# Editing a minibinder against a Synechococcus pentapeptide repeat protein

The target was a pentapeptide repeat-containing protein from an unclassified Synechococcus.

Target sequence: ARLIGADLSRANLSQANLSGADLSEAKLSEANLSQANLSEADLSGANLSKANLSGANLSGADLSRADLRGANLRGAKLGGTNLKGANLWGAKLSPGWDQFADLKGAILPDGAIHP

Starting binder sequence: MSAREYAERYWEVVRKILEAEGEFEVTFTTSRGETYTLRGKNGEHKGNQYAALLIKFVLKAKKAGFDEEALRRLEAEFLAELEELMR

A model of the two together, with the target as the first chain:
């Protein structure tokens, strides 16, 4: 079994320091990651559907191809975040969220695909 | 005990903390034979910090390919941080 595919669904990790963690392909659906430090973490391909990421630090994180459907990202820091191919359908985000992230191919909160 | 087996034991500690219904008391033994007991409540800040530290350590150990010497260095760093949290 792969540890990087660890099942952390519904885990409460609010305010946790997970900076730099290799969480690629992790199962984090419905997890509470509010105010967590995920800076520079590898979350590529992770399932974060309906996760609470409010106020989380995702600066420099890799969220490429992650499932973020319905996730709460209000107040999250997204500077330098890789969101290529991520699915943000229905995600909740603060105004201006898209100014510093790489969104090529992402499904945006309204369902549109970013060029 | 191999590095892989130690990583699996630490993963079990993570699951005990995250799956606890309320208060938890979990005990583990390090690769050097030291025993630690973690007490807290699932979902509260300190319990979340314990879980996060353990998760980071286990993931780093896997990335190091379960090299025994690397594991010992990573475990020492993890334990130093853990002892700071336990204070």
């Amino acid at each position: 079994a792969r540890l990087i595919g660890a099942d952390l669904s519904r885990a409460n990790l609010s305010q946790a320091n997970l900076s730099g963690a290799d969480l690629s392909e992790a199962k984090l659906s419905e997890a509470n990651l509010s105010q967590a430090n995920l800076s520079e973490a590898d979350l590529s391909g992770a399932n974060l559907s309906k996760a609470n990421l409010s106020g989380a630090n995702l600066s420099g994180a890799d969220l490429s191809r992650a499932d973020l459907r319905g996730a709460n990202l209000r107040g999250a820091k997204l500077g330098g975040t890789n969101l290529k191919g991520a699915n943000l359908w229905g995600a909740k985000l603060s105004p201006g969220w898209d100014q510093f992230a790489d969104l090529k191919g992402a499904i945006l909160p309204d369902g549109a695909i970013h060029p | 005990m191999s590095a892989r087996e130690y990583a699996e034991r630490y993963w079990e500690v993570v699951r005990k903390i995250l799956e606890a219904e309320g208060e938890f008391e979990v005990t583990f033994t390090t690769s050097r034979g030291e025993t630690y007991t973690l007490r807290g409540k699932n979902g509260e800040h300190k319990g979340n910090q314990y879980a996060a530290l353990l998760i980071k350590f286990v993931l780093k150990a896997k990335k190091a390919g379960f090299d025994e010497e690397a594991l010992r260095r990573l475990e020492a760093e993890f334990l130093a941080e853990l002892e700071e949290l336990m204070r």

All structures and binding effects here were computed, and would need confirming by experiment.

## Trial 1: H45Q/V58L

The H45Q/V58L variant was predicted to bind about as strongly as the starting design, which remained the template, the best design so far. On binder helix 2, glutamine kept the histidine's packing against target Q15 but lost the hydrogen bond. L58 gave up valine's slight contact with target L3, while binder F66 gained packing on target I4. These small changes may have offset one another.

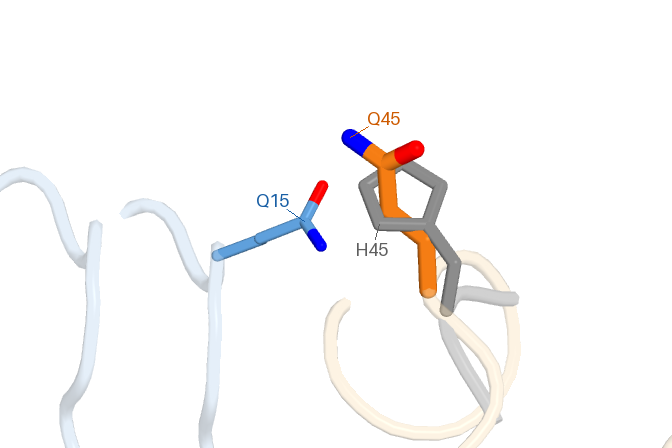
H45Q beside target Q15, with the old side chain gray, the new one orange and the target blue. Each close-up shows one of several predicted models, with close polar atoms joined by dashes; only those that persist from model to model count as bonds in the text.

## Trial 2: K56E

With K56E in place, the binder was expected to bind far worse. The helix 2 lysine had lain against target L18, and the variant could not be placed reliably. Glutamate shortens the hydrocarbon stem and reverses the charge, and either change could have hurt.

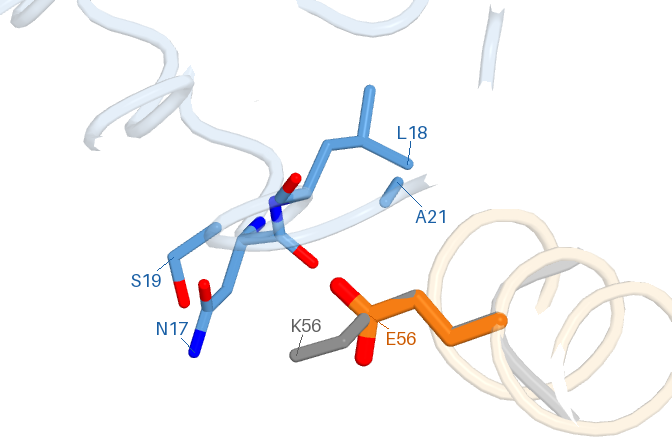
K56E laid onto the template's pose, near target N17, L18, S19 and A21.

## Trial 3: L59W

Taken alone, L59W gave looser predicted binding than the template. The helix 2 leucine had packed against target I4 and L23, whereas tryptophan lay against target D22. Binder N48 also switched its backbone hydrogen bond from target S14 to N12. Exchanging aliphatic partners for an acidic one was probably a poor trade for a large hydrophobic ring.

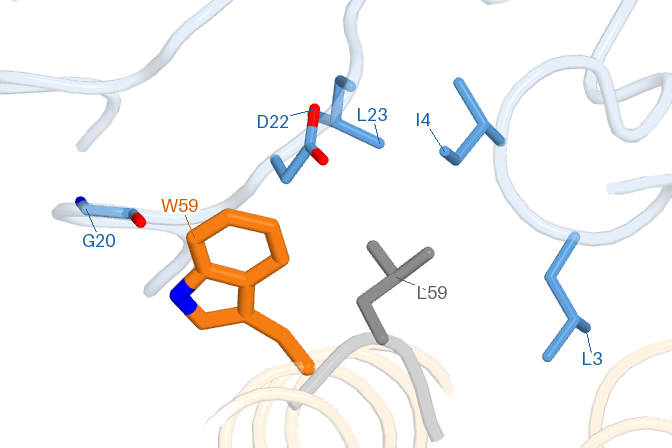
L59W with target L3, I4, G20, D22 and L23.

## Trial 4: A51L/K62R

For A51L/K62R, the computed change in binding was a decrease. Both sites lay on helix 2. Leucine packed against target L13, which alanine had only grazed, but arginine merely brushed target L3 and I4 where lysine had rested on L3. Binder W11 also lost target L3. The loosening there may have outweighed the gain, though neither edit was tested separately.

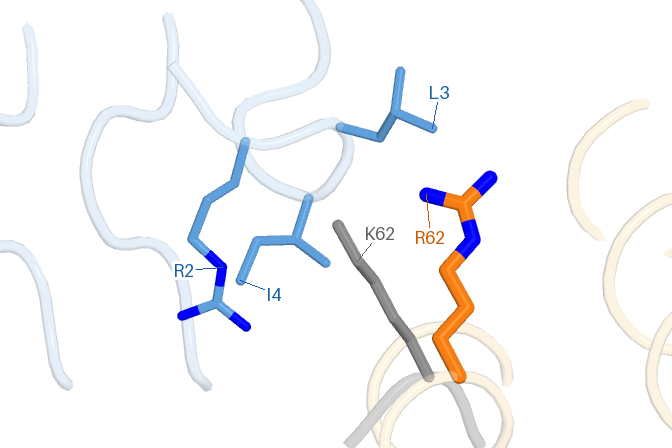
K62R with target R2, L3 and I4.

## Trial 5: R15N/N48T

The R15N/N48T variant was modelled as binding about as strongly as the template, and was not kept. On helix 1, R15N removed only a glancing contact with target D7. On helix 2, N48 had hydrogen-bonded to target N12 and S14 and packed against L13, whereas threonine just skimmed these residues and A16. The contacts did not explain why that loss cost so little.

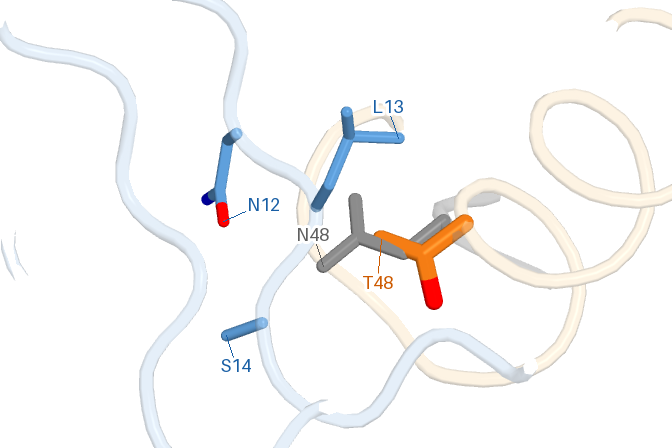
N48T with target N12, L13 and S14.

## Trial 6: W11F

With W11F in place, predicted binding was worse. The helix 1 tryptophan had covered target L3 and A6, while phenylalanine contacted L3 and I4. The smaller ring kept the aromatic character, so the indole's greater reach may have been what mattered.

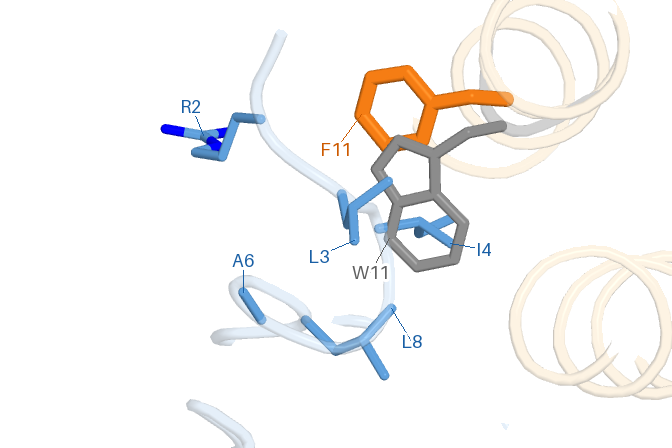
W11F with target R2, L3, I4, A6 and L8.

## Trial 7: N48F

On its own, N48F was predicted to make binding far weaker, and no dependable complex emerged. Phenylalanine could not replace asparagine's hydrogen bonds to target N12 and S14. Threonine had lost those too with little apparent cost, so a bulky nonpolar group at this polar site was the likelier problem.

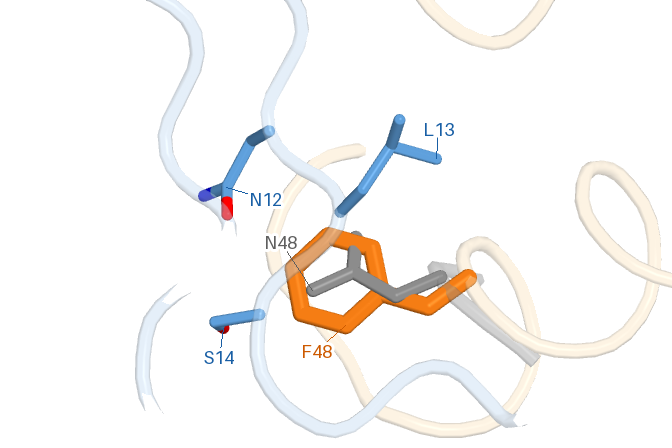
N48F with target N12, L13 and S14.

## Trial 8: W11F/L18F

The computed effect of W11F/L18F was a decrease in binding, with the binder's placement left uncertain. In the template, these helix 1 residues met target L3 and A6 through W11, and target A11 through L18. Since W11F had already been unfavorable alone, the part played by L18F remained unclear.

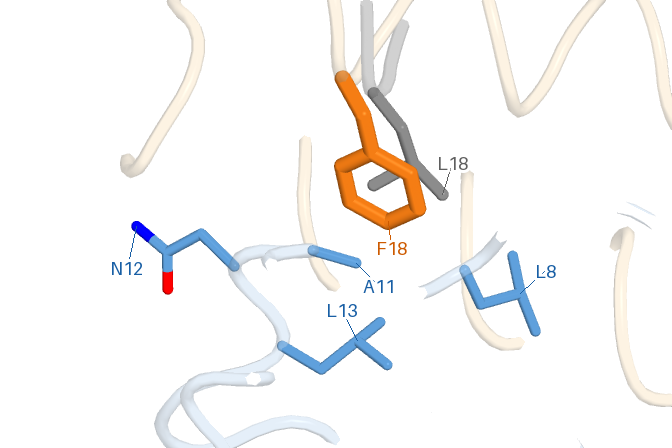
Binder edit L18F with target L8, A11, N12 and L13.

## Trial 9: A52S/K60R

The A52S/K60R variant was expected to bind much less strongly, and had no well-defined binding mode. On helix 2, A52 had nestled against target A16 and L18, while K60 had made no lasting contact. Burying a hydroxyl against nonpolar side chains was a plausible cause, although the paired edits prevented a firm assignment.

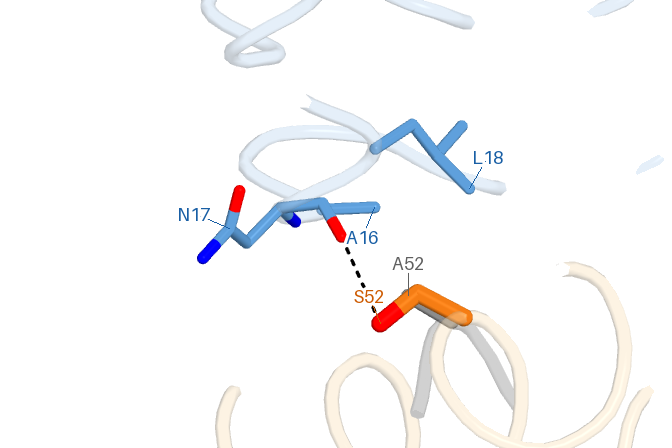
A52S with target A16, N17 and L18.

## Trial 10: G43Y/I55S

With G43Y/I55S in place, modelled binding was far worse and the arrangement of the complex unresolved. G43, in a binder loop, had grazed target N12, and I55 on helix 2 had packed against target L8 and L13. Serine would remove much of that hydrophobic surface, and tyrosine might crowd or stiffen the loop. Either could have contributed.

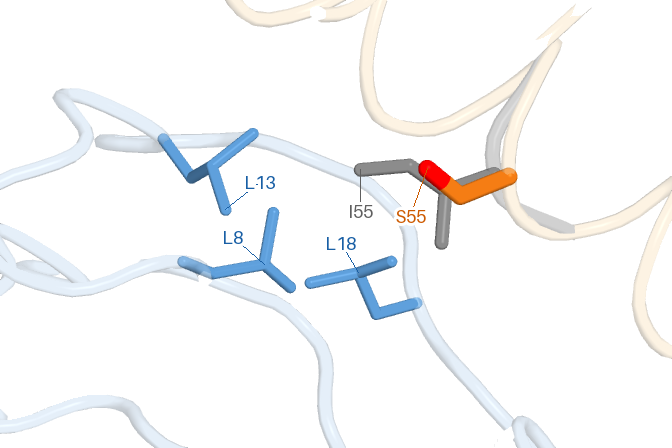
I55S laid onto the template's pose, with target L8, L13 and L18.

## Trial 11: I55V

Taken alone, I55V was predicted to bind less tightly than the template, again without a reliable placement. Valine keeps isoleucine's branching and hydrophobicity but is one carbon smaller. This suggested that position 55 needed the full length to reach target L8 and L13.

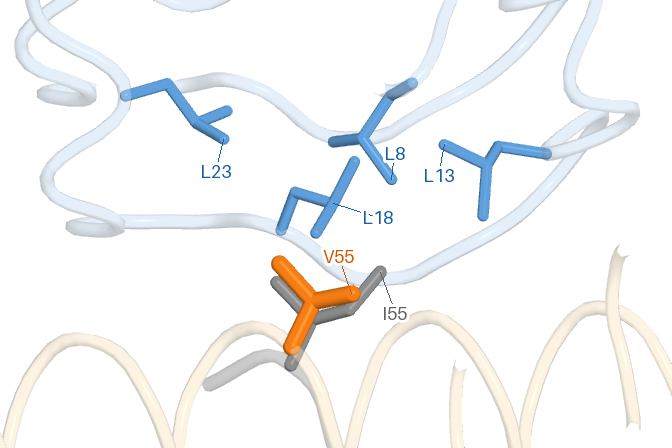
I55V with target L8, L13, L18 and L23.

## Trial 12: K56Y

For K56Y, the predicted change was a large drop in binding. No trustworthy structure showed what replaced lysine's packing on target L18. With a neutral ring faring badly as well as glutamate, negative charge could not be the whole explanation. The site seemed to prefer a long, flexible, positively charged side chain.

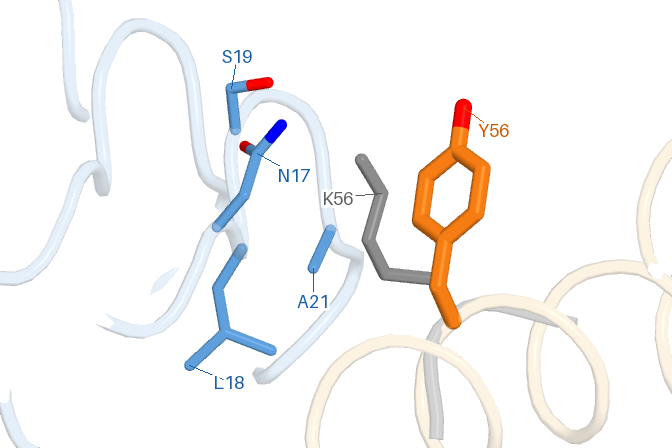
K56Y laid onto the template's pose, near target N17, L18, S19 and A21.

## Trial 13: E44D

The E44D variant was predicted to bind more strongly, and became the template. Neither acid at this loop position made steady contact with the target. Elsewhere, binder E8 and V58 gained packing on target I4, and binder W11 gained target G5 while losing L3. The shorter side chain may have adjusted the loop and the seating of the helices, but the contacts gave no direct explanation.

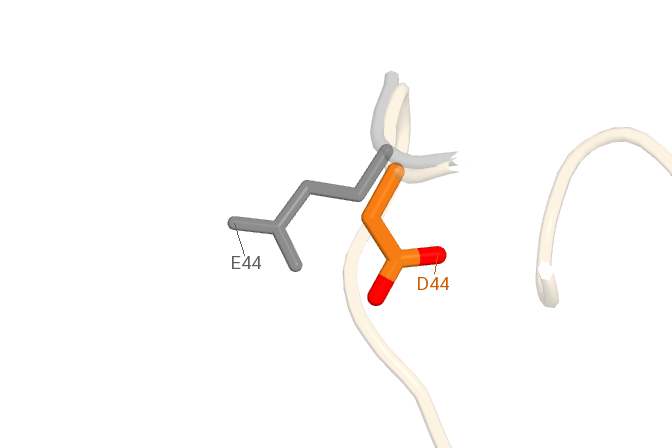
E44D, with no target residue close enough to be drawn.

## Trial 14: A52T

With A52T in place, the binder was expected to bind far worse than the new template, and could not be positioned with any certainty. Alanine's methyl group had fitted against target A16 and L18. Threonine adds a branch and, like the earlier serine, a hydroxyl, so both results were consistent with a tight nonpolar site.

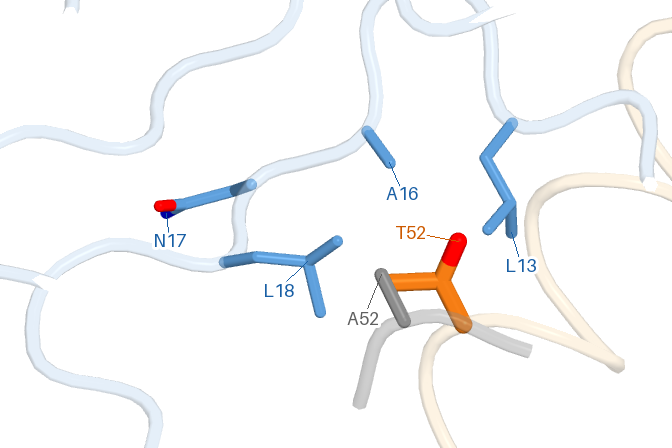
A52T with target L13, A16, N17 and L18.

## Trial 15: E8W

By itself, E8W loosened the modelled binding. The helix 1 glutamate had rested on target I4, whereas tryptophan lay against R2 and L3. Binder W11 traded target I4 and G5 for A6, and binder K62 lost its hydrogen bond to the target I4 backbone. Binder L59 gained target L23, but the new contacts apparently did not repay the losses around I4.

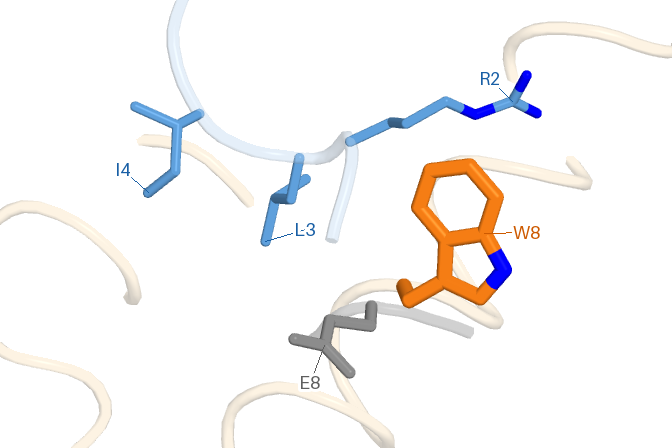
E8W with target R2, L3 and I4.

## Trial 16: H45L/L53A

For H45L/L53A, the computed change in binding was an increase, and both helix 2 edits joined E44D in the template. Leucine packed against target Q15, which the histidine by then only brushed, while position 53 had no steady target contact before or after.

Binder K56 gained a hydrogen bond to the target N17 backbone, and binder Q49 lost one to the target Q15 backbone. Binder E8 moved from target I4 to L3, and binder W11 from target G5 to A6. Better packing along Q15 may have helped, but an indirect effect of L53A could not be excluded.

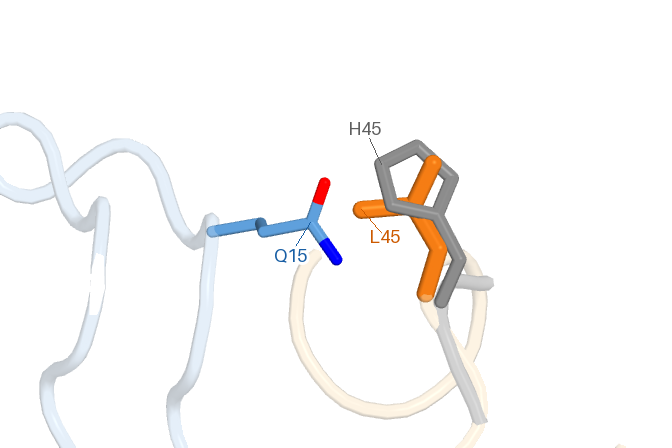
H45L beside target Q15.

## Trial 17: N48L

The N48L variant was predicted to bind much less strongly, with no credible bound arrangement. Leucine resembles asparagine in shape but is bulkier and cannot hydrogen-bond to target N12 and S14. Together with the phenylalanine and threonine results, this pointed to a need for a compact polar residue.

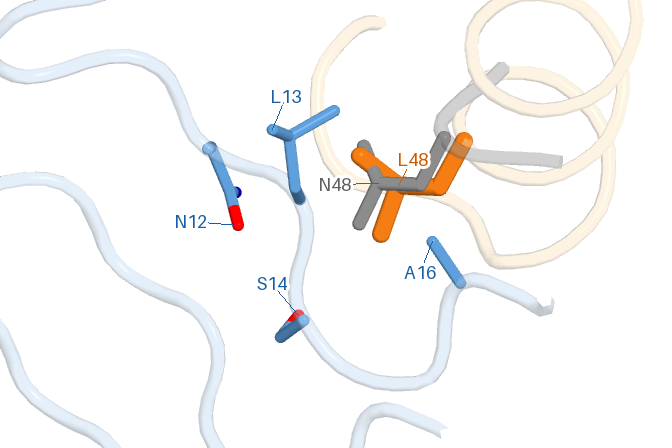
N48L with target N12, L13, S14 and A16.

## The final design

The best design was E44D/H45L/L53A. It was predicted to bind far better than the start, with a confidently modelled interface.

Final binder sequence: MSAREYAERYWEVVRKILEAEGEFEVTFTTSRGETYTLRGKNGDLKGNQYAAALIKFVLKAKKAGFDEEALRRLEAEFLAELEELMR

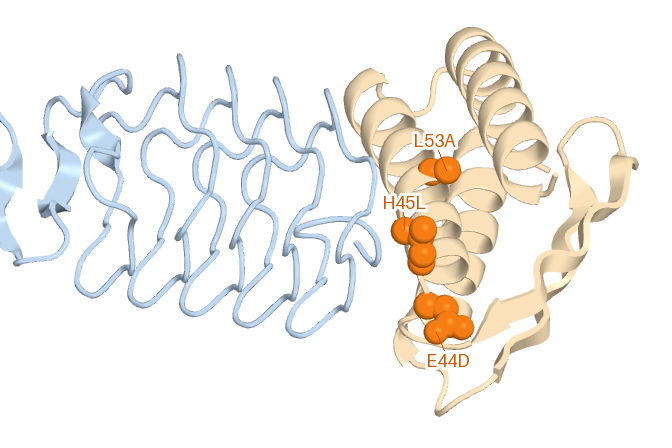
The final complex, with the target pale blue, the binder pale orange and the side chains that differ from the start as orange spheres.

## What this target wants from a binder

The predictions favored closely fitted hydrophobic side chains along the target's leucines. On helix 2, that meant a small A52 against target L18, a full-length I55 against target L8 and L13, and an aliphatic L59, which ended up against target A6. Helix 1 supplied the broad W11 ring over target L3, A6 and L8, and binder L18 against target A11. Binder E8, V58, K62 and F66 also gathered around target L3.

Among polar residues, the predictions favored a compact side chain at binder position 48, facing target N12 and S14, and lysine at 56, packing on target L18 and A21 while bonding to the N17 backbone. Binder K63 formed a salt bridge with target D42, though its worth was untested. The predicted gains came away from the hydrophobic center, with aspartate at binder position 44 and with leucine at 45 paired with alanine at 53.

The predictions argued against large nonpolar residues at binder position 48, extra bulk or a hydroxyl at 52, smaller side chains at 11 and 55, glutamate or tyrosine at 56, and tryptophan at 8 or 59.